The target is an ABM domain-containing protein from Halobacteria, possibly a single domain of it.

Target sequence: MIVIHSEVPISDESKPEASKILKDMALKSREEPGVIDYRVTFDIETPVTARIIEQYDDWDAVKSHESSSHLESFQQAIEPHMSAEPTLYQYEVTEKIEAEGP

Starting nanobody, numbered sequentially: QVKLEESGGGSVQTGGSLRLTCAASGRTYRIGAMGWFRQAPGKEREFVSGIGKDGSDTGYADSVKGRFTISRDNAKNTVDLQMNSLKPEDTAIYYCAALMSKSVSRREEIYIYWGQGTQVTVSS

Here is the predicted structure of the unmutated complex.
Amino acid sequence: MIVIHSEVPISDESKPEASKILKDMALKSREEPGVIDYRVTFDIETPVTARIIEQYDDWDAVKSHESSSHLESFQQAIEPHMSAEPTLYQYEVTEKIEAEGP
Amino acid sequence: QVKLEESGGGSVQTGGSLRLTCAASGRTYRIGAMGWFRQAPGKEREFVSGIGKDGSDTGYADSVKGRFTISRDNAKNTVDLQMNSLKPEDTAIYYCAALMSKSVSRREEIYIYWGQGTQVTVSS
């Protein structure tokens, strides 16, 4: 299982429009075969930073996502609303365990 | 999208030199480390060389150490592989590849962007 965590800085005035674009991206990405989950949040302490959490079956699923037409459309749509280049972290995960909450 | 295009392949005699260039275009901010893989006839594709995002992290397969030099120009979005002292066993299709991580990896499966490949032929 692969997890990707992206930090996407959004310009403050663009946040409402960026939110629509990010939501559409998340919906389309969750329809991809090998995408386990795809979620977007804003950071509480830096509220113009969008955080994208992506979960994939394997590296082939990541490759398929990176070549998709909806990712290309998303990248074109979101570019004017970003205030800086995104930062990405990648994790190879041996096991995902759903545990009880506190 | 990210696109990788190789150039500079061709035929040389043993002991000769070639320089391969990989040009990246499109959404290049998604590119971290870049590198070269090769596939000889009837063999599995293998790591040749890689270079990190900042150019300071380099890796080489043992079979090419001291003969091949990788370099990167982020202003041009290019990676070059200078291949010196070429041997018949260097004959292969050479592929440019990239991954999102800033650090080099020898693991083929984590490279998500690939070029079409360029033929290198080294004759006796």
């Amino acid at each position: 299982m692969i997890v990707i965590h992206s930090e996407v800085p959004i310009s403050d005035e663009s946040k409402p429009e960026a939110s629509k674009i990010l939501k559409d991206m998340a919906l389309k990405s969750r329809e991809e075969p090998g995408v386990i989950d795809y979620r977007v949040t804003f950071d509480i302490e830096t509220p113009v930073t969008a955080r994208i959490i992506e979960q994939y079956d394997d590296w082939d699923a990541v490759k398929s996502h990176e070549s998709s037409s909806h990712l290309e459309s998303f990248q074109q749509a979101i570019e004017p609303h970003m205030s800086a280049e995104p930062t990405l972290y990648q994790y190879e995960v041996t096991e995902k365990i759903e545990a009880e909450g506190p | 999208q990210v696109k990788l295009e190789e150039s500079g392949g061709g035929s040389v005699q043993t002991g000769g030199s070639l320089r391969l260039t990989c040009a990246a275009s499109g959404r290049t901010y998604r590119i971290g480390a870049m590198g070269w893989f090769r596939q000889a006839p009837g063999k599995e594709r293998e790591f040749v060389s890689g270079i990190g995002k900042d150019g300071s992290d380099t890796g080489y397969a043992d079979s090419v150490k001291g003969r091949f030099t990788i370099s990167r120009d982020n202003a041009k979005n290019t990676v070059d592989l200078q291949m010196n002292s070429l041997k018949p066993e260097d004959t292969a299709i050479y592929y440019c590849a990239a991954l999102m991580s800033k650090s080099v990896s020898r693991r083929e499966e984590i490279y998500i962007y690939w070029g079409q490949g360029t033929q290198v032929t080294v004759s006796s």

All structures and binding outcomes here are computer predictions, not measurements.

The nanobody mutant p.Tyr29Lys/p.Ser101Arg/p.Ile110Pro/p.Ile112Glu is predicted to weaken binding sharply relative to the starting design, which remains the incumbent. No reliable pose emerges. In the binder's CDR3, Ile110 originally rests on target Trp59, and Ile112 on target Trp59, Val62, Lys63 and Glu66. Glutamate at 112 would bring charge to a partly nonpolar patch, and proline may distort the loop.

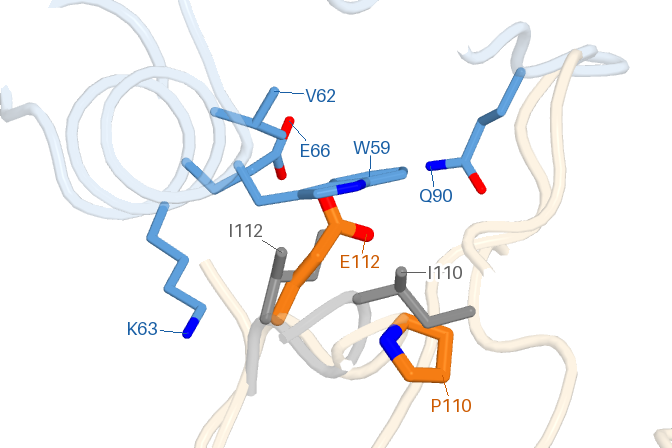
Swaps p.Ile112Glu/p.Ile110Pro overlaid on the earlier pose near target Trp59, Val62, Lys63 and Glu66, with old side chains gray, new ones orange and target residues blue. Throughout, dashed lines are the polar contacts of just the one model drawn; only those that persist from model to model count as bonds in the text.

The mutant p.Arg27His/p.Ile110Phe/p.Tyr113Met is expected to hurt binding, and its placement is uncertain. In the incumbent, CDR1 Arg27 forms a salt bridge with target Glu79, while CDR3 Tyr113 hydrogen-bonds to target Glu66. Histidine is shorter than arginine and mostly neutral, and methionine has no hydroxyl, so both interactions may be lost.

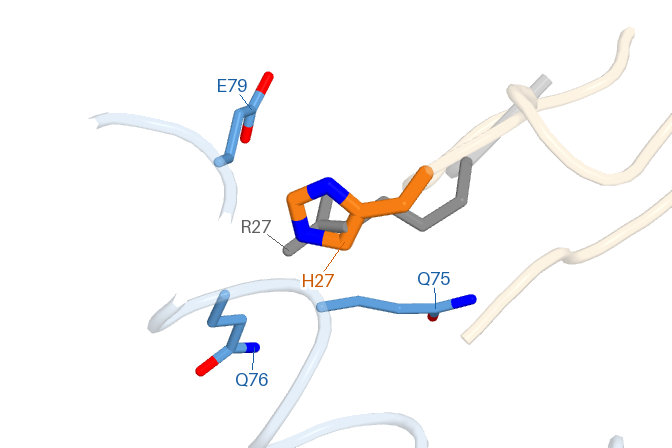
Swap p.Arg27His beside target Gln75, Gln76 and Glu79.

With p.Glu109Gln/p.Ile110Phe/p.Ile112Leu/p.Tyr113Phe, binding is predicted to diminish, again without a dependable pose. Phenylalanine keeps the ring of binder Tyr113 but cannot donate its hydrogen bond to target Glu66. The other swaps alter the loop facing target Trp59 and could also contribute.

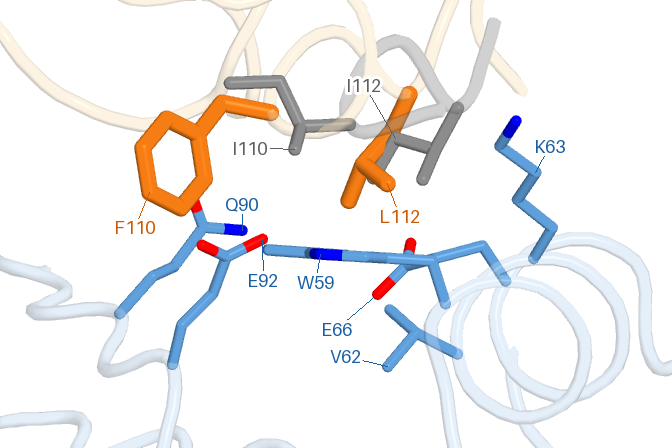
Swaps p.Ile112Leu/p.Ile110Phe near target Trp59, Val62, Lys63 and Glu66.

The combination p.Arg27Thr/p.Tyr29His/p.Tyr111Asp/p.Tyr113Asp is expected to hurt badly, and its pose is unresolved. Aspartate at 113 replaces a hydrogen-bond donor to target Glu66 with a like charge, a plausible source of repulsion. CDR1 also gives up Arg27 and the Tyr29 ring that lies on target Glu85 and Pro86.

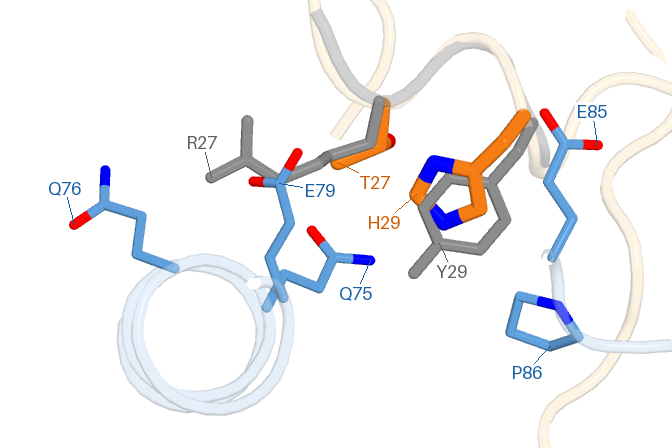
Swaps p.Tyr29His/p.Arg27Thr overlaid on the earlier pose near target Gln75, Glu79, Glu85 and Pro86.

The mutant p.Arg27Lys/p.Ile110Tyr/p.Ile112Val is predicted to weaken binding and cannot be placed reliably. Lysine preserves the charge facing target Glu79, but the swaps facing target Trp59 add bulk at 110 and remove it at 112, which may spoil the fit.

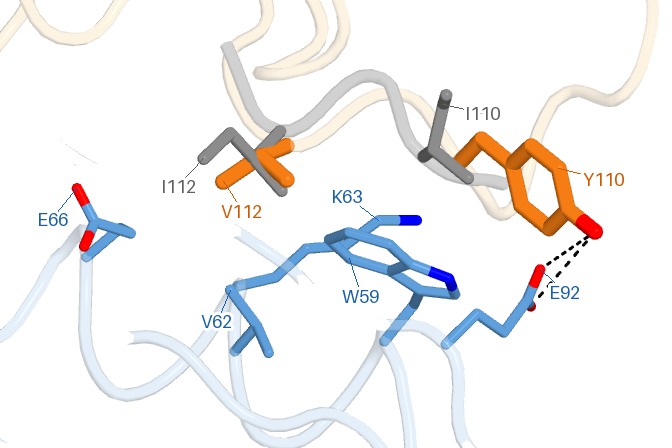
Swaps p.Ile112Val/p.Ile110Tyr near target Trp59, Val62, Lys63 and Glu66.

Binding is predicted to diminish with p.Arg27Lys/p.Tyr29Gln, which also lacks a clear pose. Lysine has a less extensive end group than arginine to lay against target Gln75, and glutamine offers target Pro86 less nonpolar surface than tyrosine. Either could be responsible.

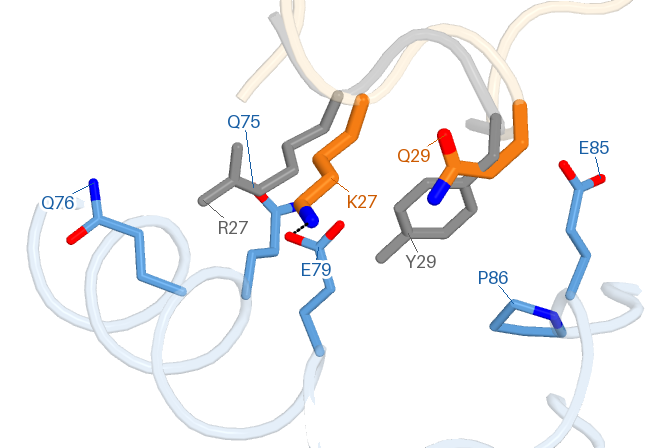
Swaps p.Arg27Lys/p.Tyr29Gln near target Gln75, Glu79, Glu85 and Pro86.

The pair p.Tyr29Ile/p.Ile112Leu is expected to hurt. Both new side chains are hydrophobic, yet no convincing pose results. Branched isoleucine may sit less well than tyrosine on target Glu85 and Pro86, but the contacts do not settle the cause.

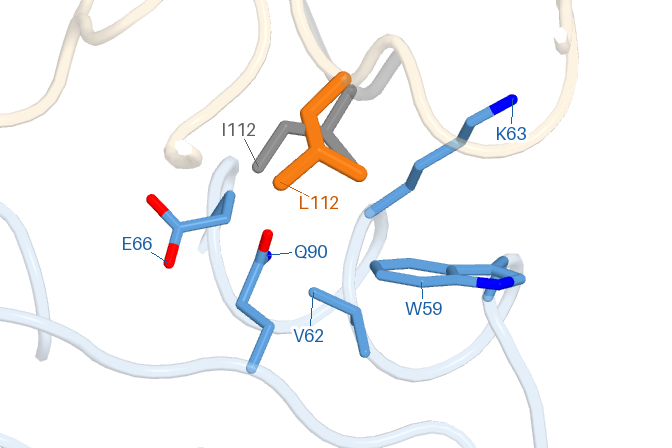
Swap p.Ile112Leu near target Trp59, Val62, Lys63 and Glu66.

The mutant p.Met100Gln/p.Ser101Ala/p.Ile112Leu is predicted to strengthen binding and becomes the incumbent. CDR3 Met100 lies against target Ile4, Glu66, Leu88 and Gln90, whereas Gln100 hydrogen-bonds to Glu66 and Gln90, suggesting that an amide suits this partly polar site. Binder Ala101, like serine, only grazes target Gln90, and Leu112 keeps target Trp59, Val62 and Lys63 but leaves Glu66. Elsewhere, binder Arg27 gains a hydrogen bond to target Gln75, binder Glu109 settles on Trp59, and the packing of binder Tyr29 loosens. No swap can take sole credit.

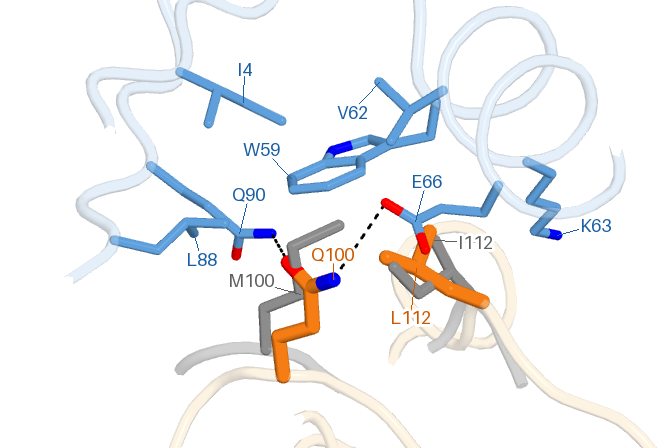
Swaps p.Ile112Leu/p.Met100Gln among target Ile4, Trp59, Val62, Glu66, Leu88 and Gln90.

Against this incumbent, p.Arg27Val/p.Arg30Lys/p.Gln100Leu/p.Tyr113Lys is predicted to diminish binding greatly, leaving no trustworthy pose. Leucine cannot make the hydrogen bonds of binder Gln100, and valine cannot bridge to target Glu79. Binder Arg30 and Tyr113 both engage target Glu66, and lysines in their place apparently do not compensate.

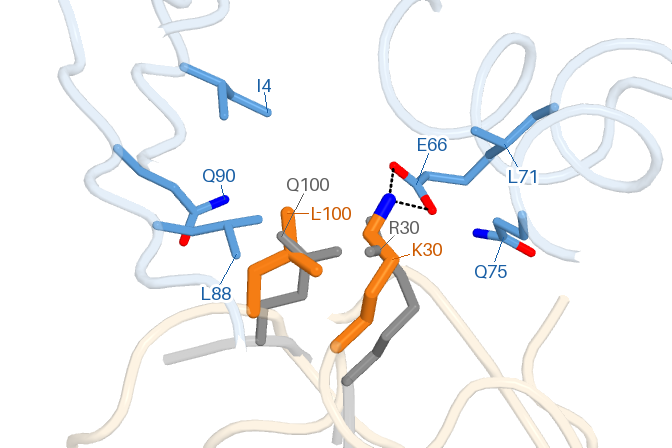
Swaps p.Gln100Leu/p.Arg30Lys near target Ile4, Glu66, Leu88 and Gln90.

The mutant p.Arg27Phe/p.Tyr29Met/p.Arg30Ile/p.Ile110Val is predicted to boost binding and takes over as the incumbent. Binder Phe27 trades polar bonds for packing against target Gln75 and Glu79. Where tyrosine only brushes target Glu85 and Pro86, flexible Met29 contacts both and reaches Glu79 and Met82. Binder Ile30 gives up the salt bridge to target Glu66, while Val110 stays on target Trp59. CDR2 Lys53 gains a salt bridge to target Glu85, and binder Leu112 slips off target Lys63. Broader nonpolar contact in CDR1 plausibly outweighs the lost charges.

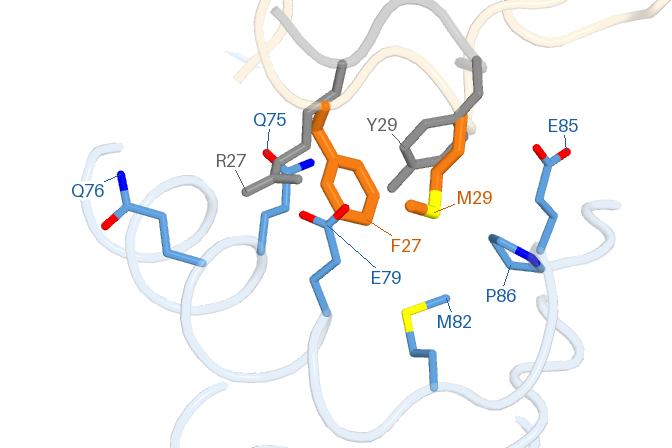
Swaps p.Arg27Phe/p.Tyr29Met near target Gln75, Glu79, Met82, Glu85 and Pro86.

Introducing p.Met29Glu/p.Tyr111Glu is expected to hurt severely, with no stable placement. Glutamate would put a negative charge where binder Met29 nestles between target Glu79 and Glu85. Binder Tyr111 has only marginal contact with target Lys63, though it may support its own loop.

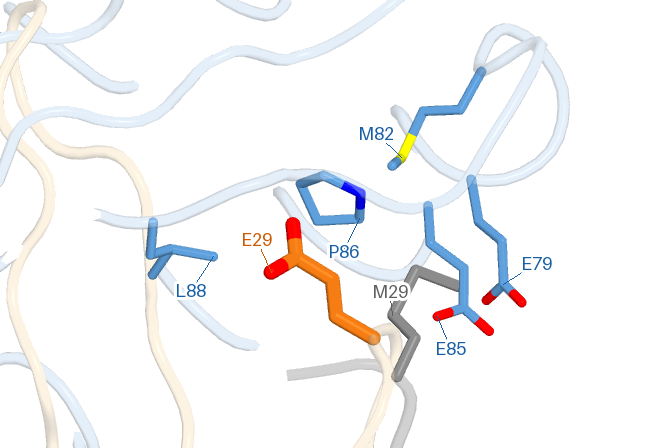
Swap p.Met29Glu overlaid on the earlier pose near target Glu79, Met82, Glu85 and Pro86.

The mutant p.Phe27Arg/p.Met29Tyr/p.Ile30Leu/p.Leu112Ile is predicted to weaken binding substantially. Binder Arg27 restores the salt bridge to target Glu79 and hydrogen-bonds to the Gln75 backbone. However, binder Tyr29 misses target Glu79 and Met82, and Ile112 leaves target Trp59 for Lys63 and Glu66 while keeping Val62. Position 30 stays peripheral. The regained polar bonds seem not to repay the lost packing.

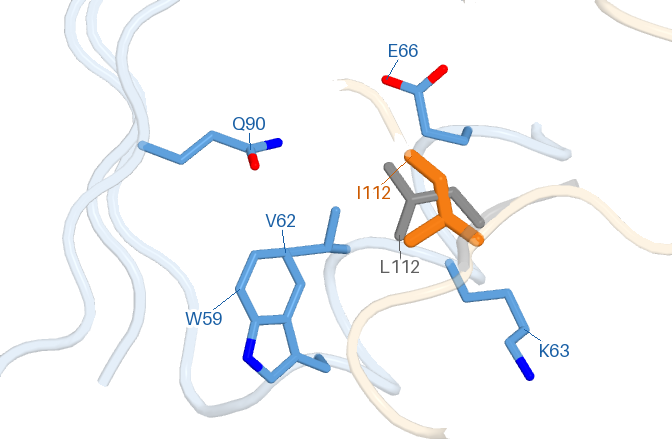
Swap p.Leu112Ile near target Trp59, Val62, Lys63 and Glu66.

A steep drop in binding is predicted for p.Phe27Arg/p.Met29Tyr/p.Arg106Gly/p.Leu112Ala, whose pose is uncertain. Along with the same reversions at 27 and 29, it shortens binder Leu112 to an alanine probably too small to cover target Trp59 and Val62. Binder Arg106 has no consistent target contact to lose.

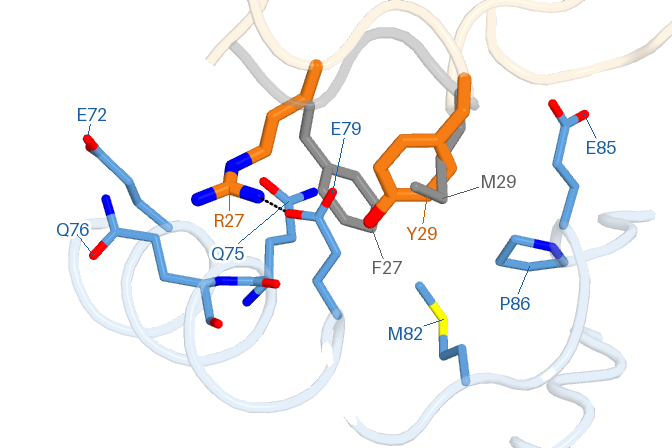
Swaps p.Met29Tyr/p.Phe27Arg near target Gln75, Glu79, Met82, Glu85 and Pro86.

The pair p.Lys53Gln/p.Glu109Val is expected to hurt considerably and yields no credible pose. Neutral glutamine cannot keep the salt bridge from binder Lys53 to target Glu85, and short, branched valine may not reproduce the way binder Glu109 lies on target Trp59. Their shares of the loss are unknown.

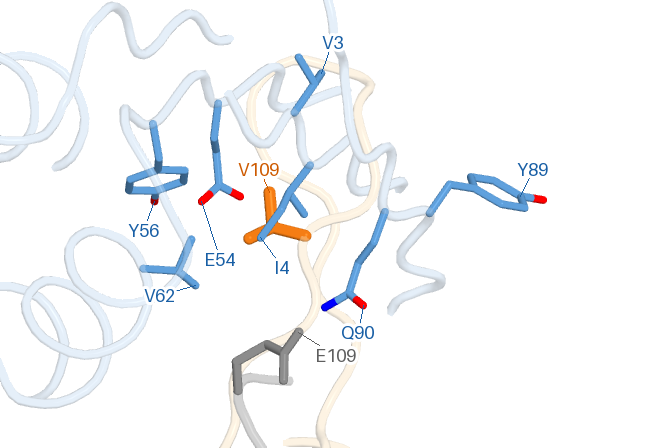
Swap p.Glu109Val overlaid on the earlier pose, with target Ile4, Glu54, Tyr56, Val62 and Gln90 among the residues drawn.

For p.Glu109Asp/p.Leu112Gln, binding is predicted to diminish markedly, and the pose is again unresolved. Both of the binder's outgoing residues rest on target Trp59. Aspartate shortens the reach of one and glutamine makes the other polar, which probably erodes packing on that ring.

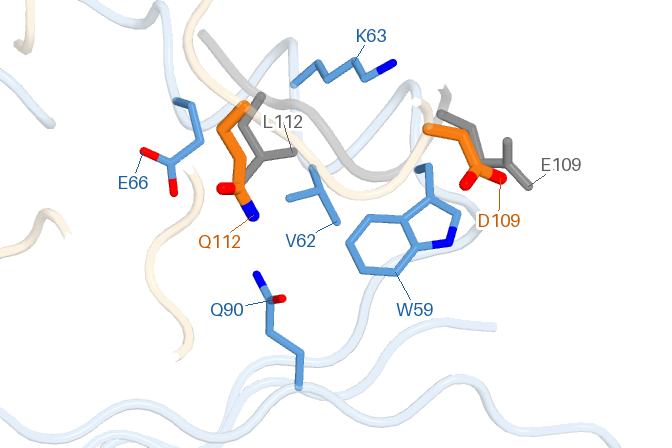
Swaps p.Leu112Gln/p.Glu109Asp near target Trp59, Val62, Lys63 and Glu66.

The mutant p.Phe27Trp/p.Arg106Asp is expected to help and becomes the incumbent. The larger ring of binder Trp27 keeps target Gln75 and Glu79 and extends to Met82. Binder Met29 withdraws from target Glu79 and Met82, and the salt bridge from binder Lys53 disappears. Position 106 makes no lasting contact before or after, so tryptophan is the likelier cause, although it is not tested alone.

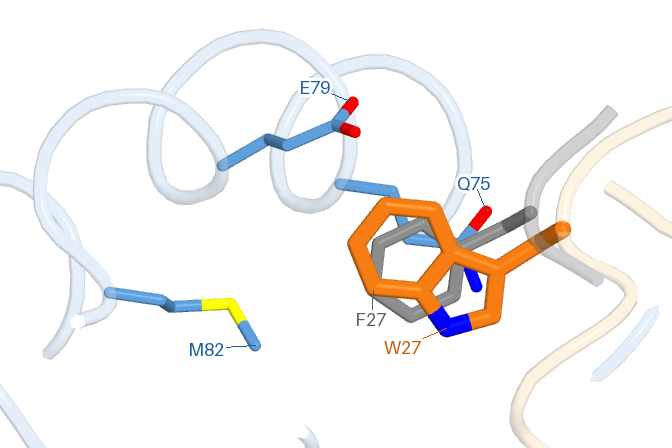
Swap p.Phe27Trp beside target Gln75, Glu79 and Met82.

The mutant p.Trp27Arg/p.Met29Tyr/p.Val110Gly is predicted to weaken binding greatly, and no reliable pose is found. It removes the ring spanning target Gln75, Glu79 and Met82, replaces the methionine on target Pro86, and leaves binder position 110 with no side chain for target Trp59. Lost packing in both loops is a plausible explanation.

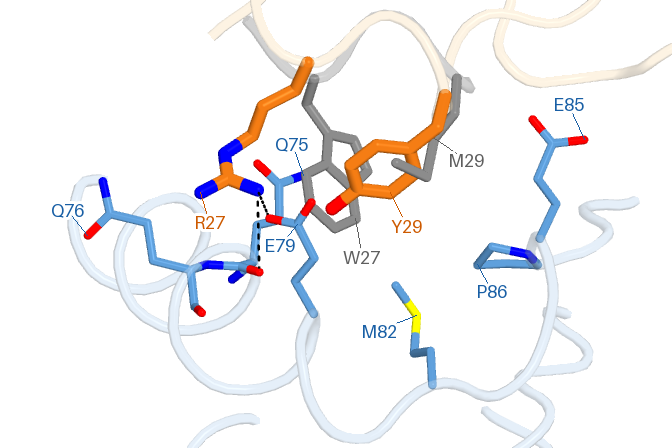
Swaps p.Met29Tyr/p.Trp27Arg near target Gln75, Glu79, Met82, Glu85 and Pro86.

The best design overall carries p.Arg27Trp/p.Tyr29Met/p.Arg30Ile/p.Met100Gln/p.Ser101Ala/p.Arg106Asp/p.Ile110Val/p.Ile112Leu. It is predicted to bind far more strongly than the starting nanobody, with moderate confidence in the modelled interface.

Final sequence: QVKLEESGGGSVQTGGSLRLTCAASGWTMIIGAMGWFRQAPGKEREFVSGIGKDGSDTGYADSVKGRFTISRDNAKNTVDLQMNSLKPEDTAIYYCAALQAKSVSDREEVYLYWGQGTQVTVSS

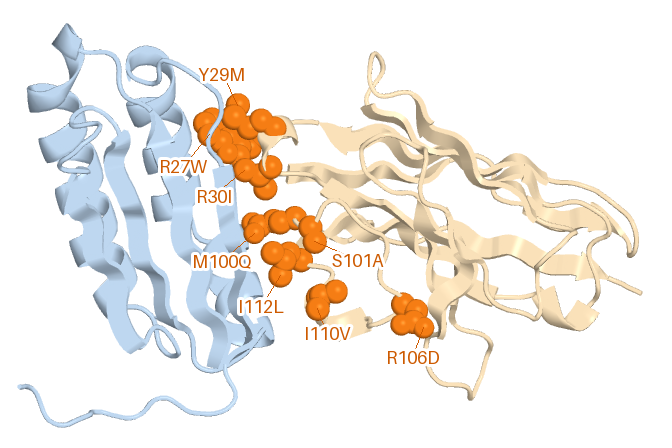
The final complex, with the target pale blue, the binder pale orange and side chains that differ from the start as orange spheres.

For this target, the predictions favor packing at two patches, with polar anchors nearby. In CDR1, they favor a large aromatic at binder position 27 across target Gln75, Glu79 and Met82, and a flexible nonpolar methionine at 29 on target Glu85 and Pro86. In CDR3, they favor Glu109, a modest aliphatic residue at 110 and leucine at 112 around target Trp59, with the leucine also covering Val62 and Lys63. The favored anchors pair binder Gln100 with target Gln90 and binder Tyr113 with target Glu66. Binder Arg107, which bridges to target Glu92, and Gln1, which hydrogen-bonds to the backbone of target Ser67 and Ser68, persist but are never varied.

The predictions disfavor mutants with acidic residues at binder positions 29 or 113, polar or small residues at 112, glycine, proline or aromatics at 110, or replacements for Glu109 or Tyr113. Because swaps always come in groups, these preferences are inferences. Although the target surface is acidic, the favored design gives up the salt bridges from binder positions 27 and 30, suggesting that a close fit matters more in CDR1 than added positive charge.